# Side-chain substitutions in a minibinder against a DUF1896 protein

The starting design is a 73-residue minibinder that lays its second and third helices against a largely helical face of its target, a DUF1896 domain-containing protein from Bacteroidota.

Target sequence: MNKEPKDQCYFRLRLQELLNTSFPEKATDQKFIEQRSARAANAYEGAFLGGNTVEQCNEIANFILFEGLYFSKFDTIFQVVCQEFDTIMADEELRPFALKIFPLCEPVFERYELTDDFAYTTDCDRLYTELSDTITTWIRKNGL

Starting design: SEREALREELEELSLSSVVEFGADAMRQAKRAGKASKKDQQEFYEASGRAKYSGSEEDDNALIEVILFFVFGP

Predicted structure:
Amino acid sequence: MNKEPKDQCYFRLRLQELLNTSFPEKATDQKFIEQRSARAANAYEGAFLGGNTVEQCNEIANFILFEGLYFSKFDTIFQVVCQEFDTIMADEELRPFALKIFPLCEPVFERYELTDDFAYTTDCDRLYTELSDTITTWIRKNGL
Amino acid sequence: SEREALREELEELSLSSVVEFGADAMRQAKRAGKASKKDQQEFYEASGRAKYSGSEEDDNALIEVILFFVFGP
């Protein structure tokens, strides 16, 4: 973890790491990663030259870097899998299973407006339950 | 100590590796009856803050939650 001045390489690595973990569907989109990390780095530099503190520069850059990425469909599915289905498969199979089931869960997400604030809404609790039910139904039909 | 050795190891890892290790530690603690629902929620919140802030403070807070799951208070 790094305390050096922030440049595009720093923001690219942070964005790549978030996408690898939480947005596997976007993790190979190199054009998106390059363009978004460049925008964040430019905003950081502009804020820094404008006399803002390092903390303020980070906040400004972070909002640009992660716009539209504060709610993760994959993290939500993985949390459901880990919390509700951890006793029926080995720990090392949890992430592969979540990756497999992810496209099958897309219709559930389509019923909601997934804003950057969605996790703080009561609809998120309902979504969790619907995901759990969807995965249960799939397992009953298909087996593991 | 074993706690400090693990802290140093976690500090050298990428954030994604730390989060993956932490999720595993949380599940083991949950199965042992040592992680309440509140403790589990704290892990998810700490993970989120570390992912989005990039700050050393939030990285350290996440590591402390993980150390709690592995070693207890």

On binder helix 2, L15 and S16 meet target E17, while R27, K30 and R31 face an acidic patch formed by target D86 and D91. On helix 3, Q40 and Y44 lie against target Q83, K51 pairs with target D75, and Y52 sits among target L18, F66, L69 and Y70.

Every structure and outcome here is a model's prediction, not a laboratory measurement. Each mutant is built on and compared with the working design, the best one so far.

## R27P + R31L

This mutant is predicted to bind far more weakly. Both arginines form salt bridges with target D91, which neither replacement can do, and proline probably disrupts helix 2. The mutant cannot be placed reliably on the target, so these explanations remain inferences.

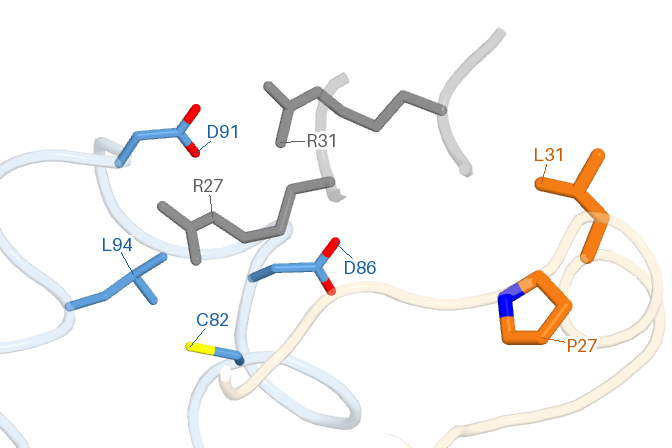
R27P + R31L overlaid on the earlier pose near target C82, D86, D91 and L94, with old side chains gray, new ones orange and target residues blue. Here and below, any dashes link polar atoms that lie close in one sampled model; a bond that most other predictions lack is treated as absent in the text.

## Y52H

Predicted affinity increases, and Y52H enters the working design. Like tyrosine, histidine rests against target F66 and Y70 and hydrogen-bonds to the backbone of target L69, while its own backbone bonds to target R14. It gives up packing with target L18. The smaller ring may fit more comfortably, but the contacts do not explain the gain.

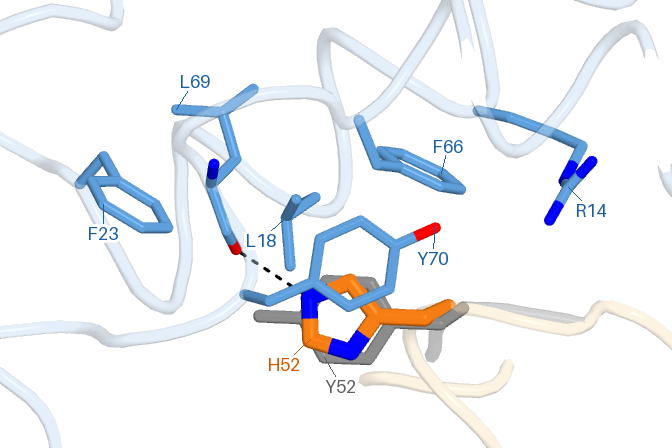
Y52H among target R14, L18, F66, L69 and Y70.

## Q40Y + K51I

This mutant is a poorer predicted binder. I51 still touches target L18 and gains a backbone bond to target R14, but loses lysine's salt bridge to target D75 and hydrogen bond to target S22. Y40 exchanges a hydrogen bond to target Q83 for packing. Either loss of polar contact could be responsible.

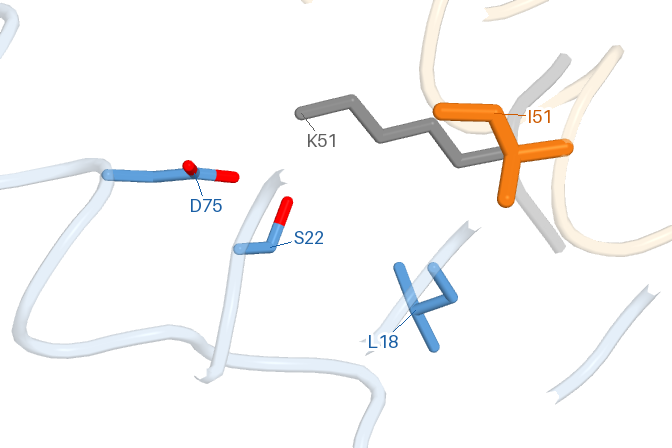
K51I beside target L18, S22 and D75.

## L15I + G48H

This mutant is predicted to bind more tightly, and both substitutions are carried forward. Position 15 keeps its backbone hydrogen bond to target E17. On helix 3, where glycine makes no lasting contact, H48 reaches the backbone of target Y70 with a hydrogen bond, and binder H52 now packs against target L18. A second attachment to the target loop is a plausible cause, although neither substitution is tested alone.

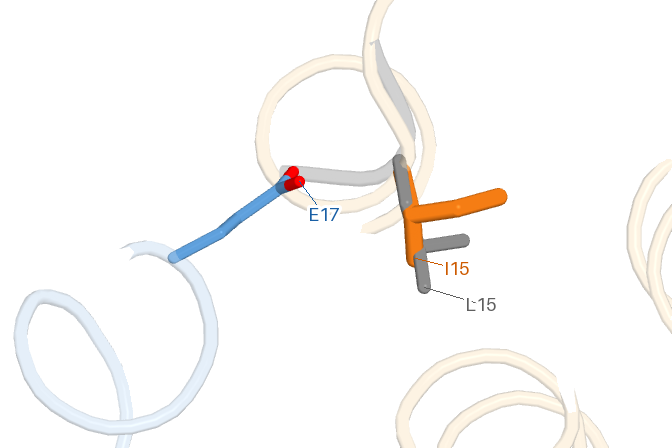
L15I next to target E17.

## R27T + K38A

Predicted affinity is essentially unchanged, so the working design stands. T27 touches target D91 without arginine's salt bridge or its packing against target L94, and position 38 has no consistent partner either way. New contacts nearby, including binder A23 against target F78, may compensate. The charge at 27 appears dispensable.

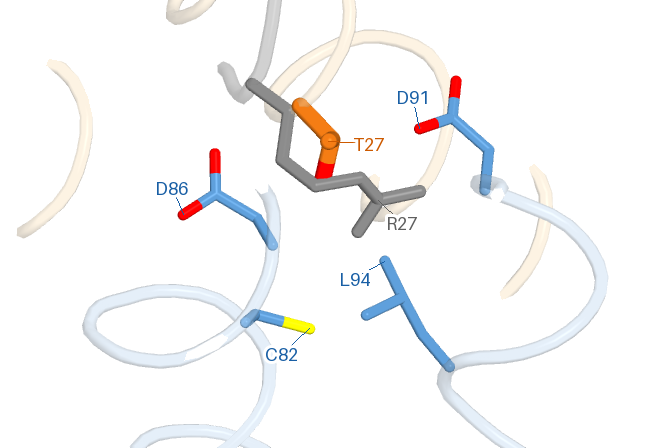
R27T near target C82, D86, D91 and L94.

## D24N + K51R

This mutant is about level by the score and is not kept. R51 reproduces lysine's contacts with target L18, S22 and D75, as suits another long, positive side chain. N24 removes a negative charge close to target D91, with no evident benefit in this pairing.

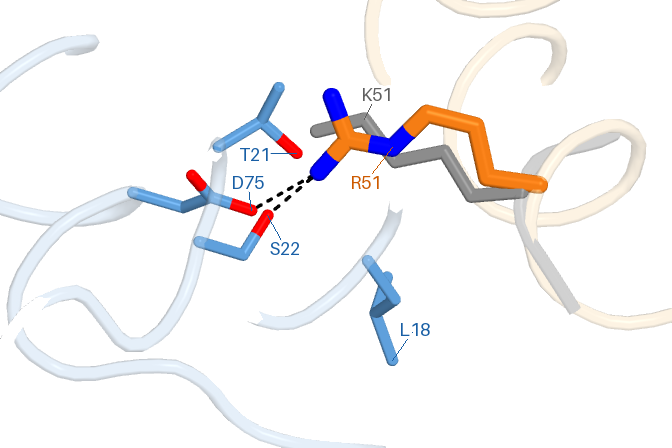
K51R with target L18, T21, S22 and D75.

## K30I + H52N

Predicted affinity decreases sharply, and no trustworthy binding mode emerges. Isoleucine cannot replace lysine's salt bridge to target D86 or its hydrogen bond to the backbone of target Q83. Asparagine offers no ring to target F66 and Y70. Both helices may therefore lose their hold at once.

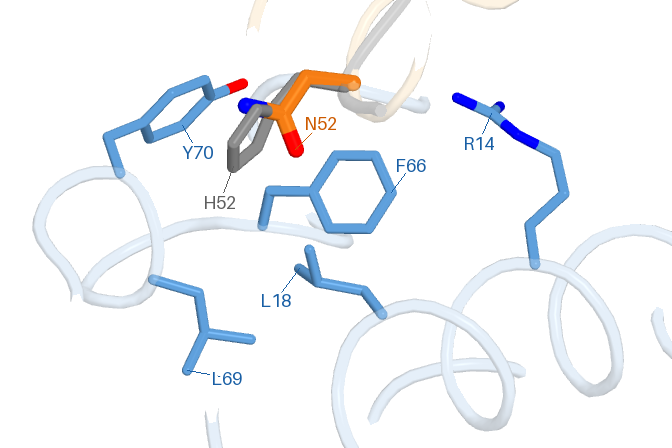
H52N superimposed on the earlier pose, with target R14, L18, F66, L69 and Y70.

## H52I

This substitution is expected to hurt. Isoleucine still packs against target L18, F66 and Y70, but the hydrogen bonds to target R14, N62 and L69 disappear. Hydrophobic contact alone seems insufficient at this site.

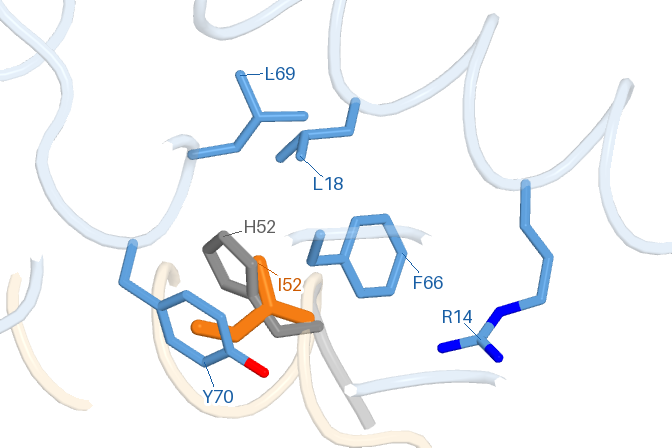
H52I facing target R14, L18, F66, L69 and Y70.

## K51L + H52Y

The mutant is far inferior by the score. L51 retains only the packing against target L18, leaving target S22 and D75 without their binder partner. Y52 matches histidine's contacts, though tyrosine is the less favored residue in the earlier direct comparison. Binder Q40 and H48 also lose their hydrogen bonds, so several costs probably add up.

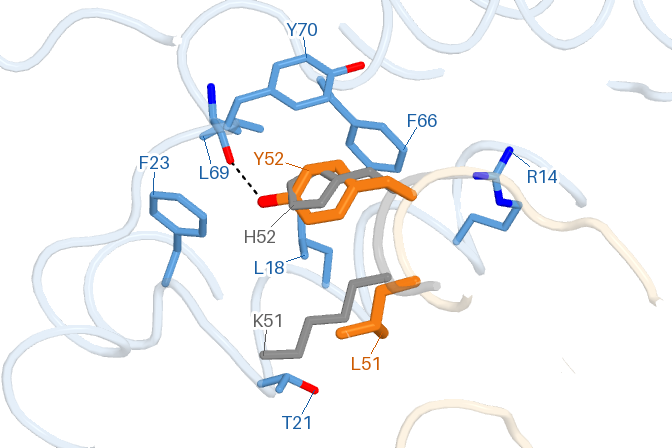
K51L + H52Y near target R14, L18, T21, F66, L69 and Y70.

## R31V + H52L

This is a much poorer predicted binder, and its position on the target is uncertain. In the working design, R31 bridges target D86 and D91, and H52 bonds to the backbone of target L69. Aliphatic side chains can do neither job, which may account for the drop.

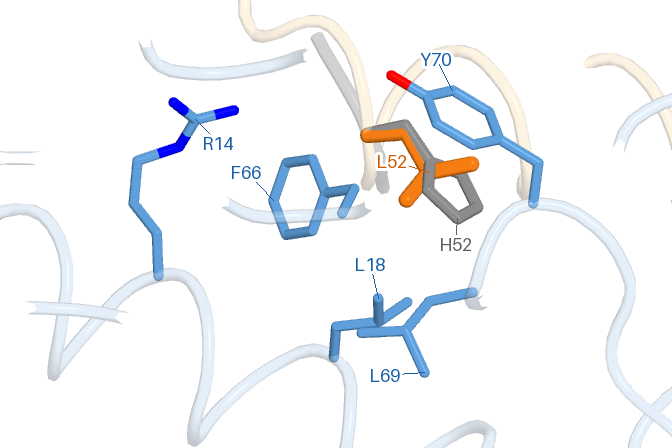
H52L with target R14, L18, F66, L69 and Y70.

## H48F

Predicted affinity decreases. Phenylalanine leans on target Y70 but cannot make histidine's hydrogen bond to that residue's backbone, and binder H52 loses its backbone bond to target N62. This single substitution suggests that the polar nitrogens at 48 contribute something that bulk does not.

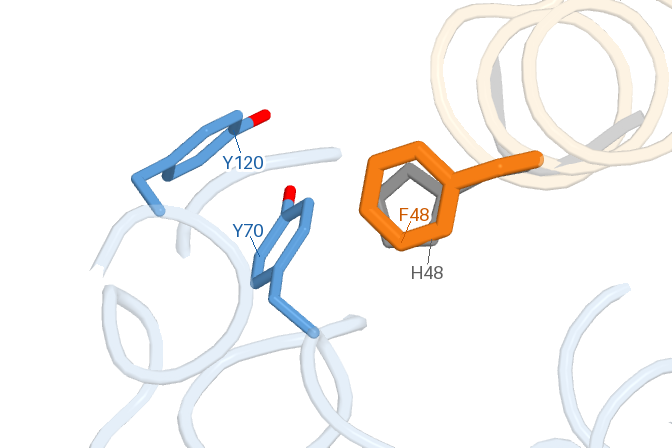
H48F beside target Y70 and Y120.

## K30A + R31E

This mutant is predicted to bind much more weakly. Neither new residue holds a contact, so the salt bridges to target D86 and D91 from these positions vanish, along with the bond to the backbone of target Q83. Glutamate also brings negative charge toward an acidic patch, where it is probably repelled.

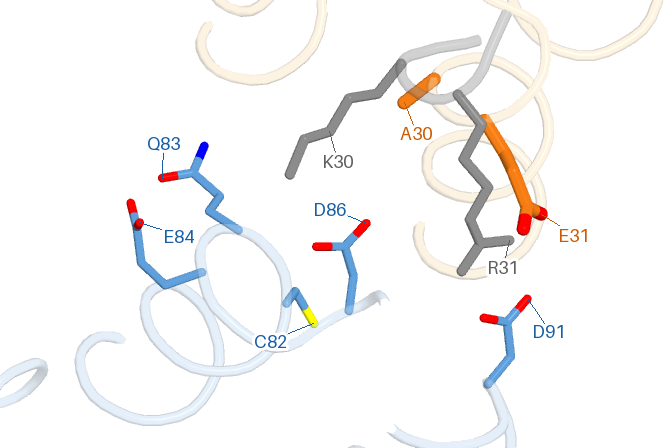
K30A + R31E opposite target C82, Q83, E84, D86 and D91.

## K51Y + H52I

Predicted affinity decreases steeply. The binder shifts on the target, with Y51 lying across target E17, L18 and T21 and hydrogen-bonding to T21, but no longer engaging target D75 or S22. I52, already unfavorable alone, again lacks histidine's hydrogen bonds. The new tyrosine contacts apparently cannot offset these losses.

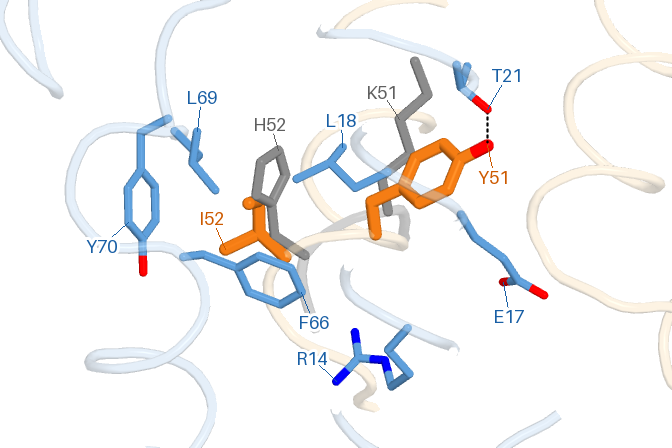
K51Y + H52I among target R14, E17, L18, T21, F66, L69 and Y70.

## K30R

This mutant is inferior by the score. Arginine preserves the charge, yet keeps neither the salt bridge to target D86 nor the hydrogen bond to the backbone of target Q83. Lysine's compact ammonium group may suit this end of the target helix better than a broad guanidinium.

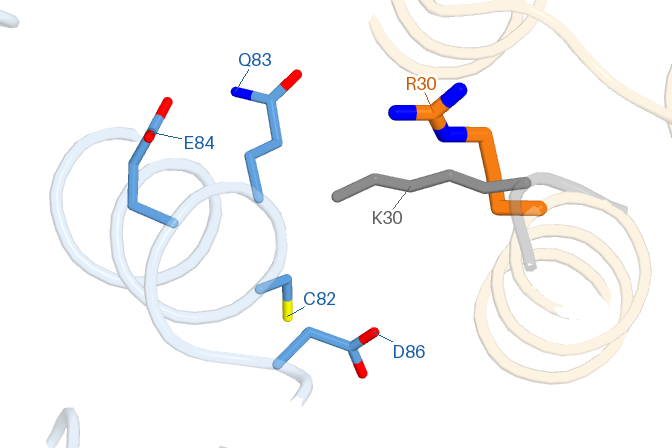
K30R near target C82, Q83, E84 and D86.

## I15F + Q40I

The pair is expected to hurt considerably. F15 keeps the backbone bond to target E17 and adds packing, but neighboring binder S16 loses a hydrogen bond to the same glutamate. I40 only grazes target Q83, where glutamine makes a hydrogen bond. The lost polar contacts may matter, though the two effects cannot be separated.

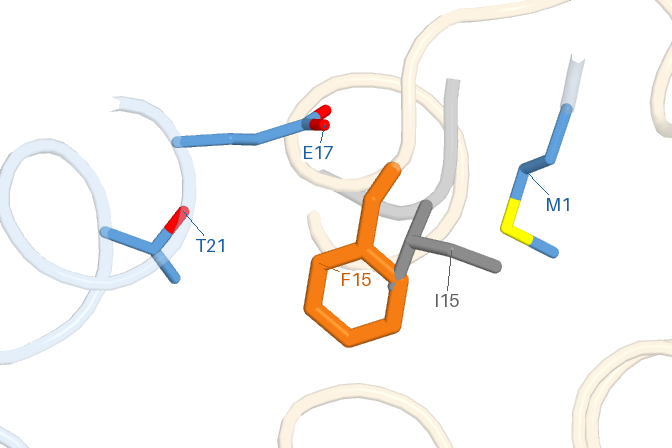
I15F beside target M1, E17 and T21.

## A23Y + R27L

This mutant is predicted to bind far more tightly and becomes the working design. Where alanine has no stable partner, Y23 reaches target F78 and C82. One helical turn away, L27 gives up arginine's salt bridge and settles against target C82, D91 and L94. Binder D24 also no longer sits close to the like charge of target D91. Better coverage of a hydrophobic patch probably explains the gain, with the credit belonging to the pair.

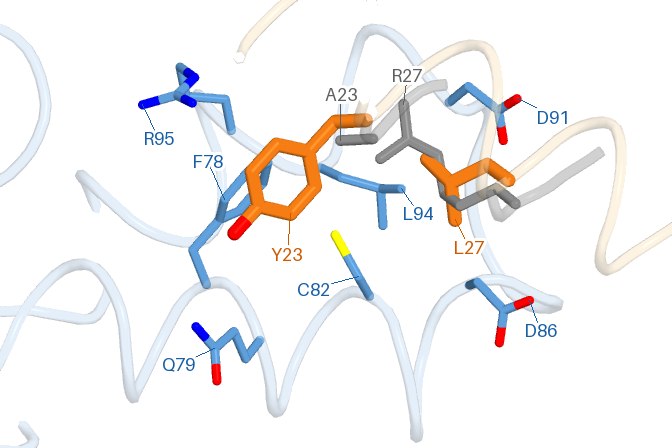
A23Y + R27L with target F78, C82, D91 and L94.

## H52V

The result is a poorer predicted binder. Valine maintains packing against target L18, F66 and Y70 but loses the hydrogen bonds to target R14 and L69. As with isoleucine, a purely nonpolar side chain seems to do only part of histidine's job.

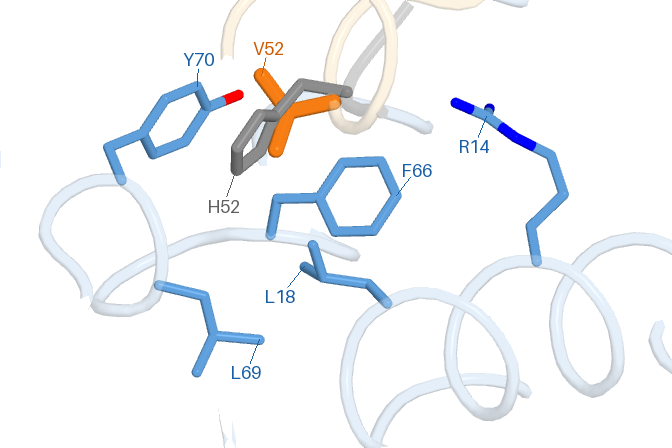
H52V facing target R14, L18, F66, L69 and Y70.

## The final design: L15I + A23Y + R27L + G48H + Y52H

The best design in the series is a far better predicted binder than the start, and its interface is modelled with confidence.

Final design: SEREALREELEELSISSVVEFGYDAMLQAKRAGKASKKDQQEFYEASHRAKHSGSEEDDNALIEVILFFVFGP

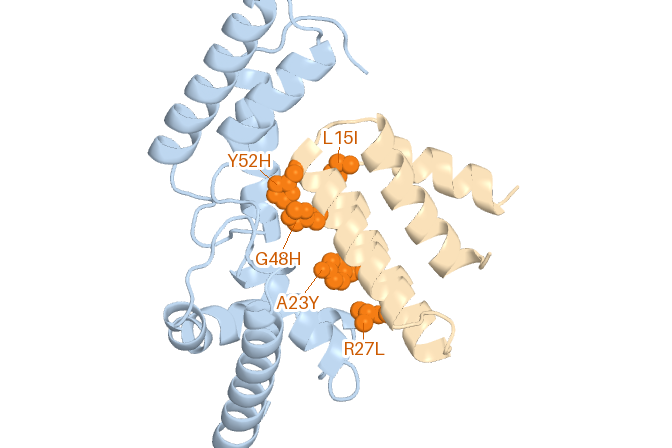
The final complex, with the target pale blue, the binder pale orange and side chains that differ from the start as orange spheres.

## What the predictions favor

On binder helix 2, the predictions favor an aromatic residue at 23 together with a hydrophobic one at 27, covering target F78, C82 and L94. Beside them, lysine at 30 and arginine at 31 suit the acidic patch at target D86 and D91. On helix 3, they favor a long, positive side chain at 51 for target D75, and histidines at 48 and 52, which combine packing with hydrogen bonds to the backbone of the target L69–Y70 loop.

The predictions argue against phenylalanine at 48, aliphatic residues at 52 and even the conservative arginine at 30. Proline at 27, loss of positive charge at 30, 31 or 51, and replacement of Q40 also look unfavorable, although that evidence comes only from paired substitutions. Overall, they favor hydrophobic bulk over the target's F78 patch and polar side chains where its aspartates and loop backbone offer partners.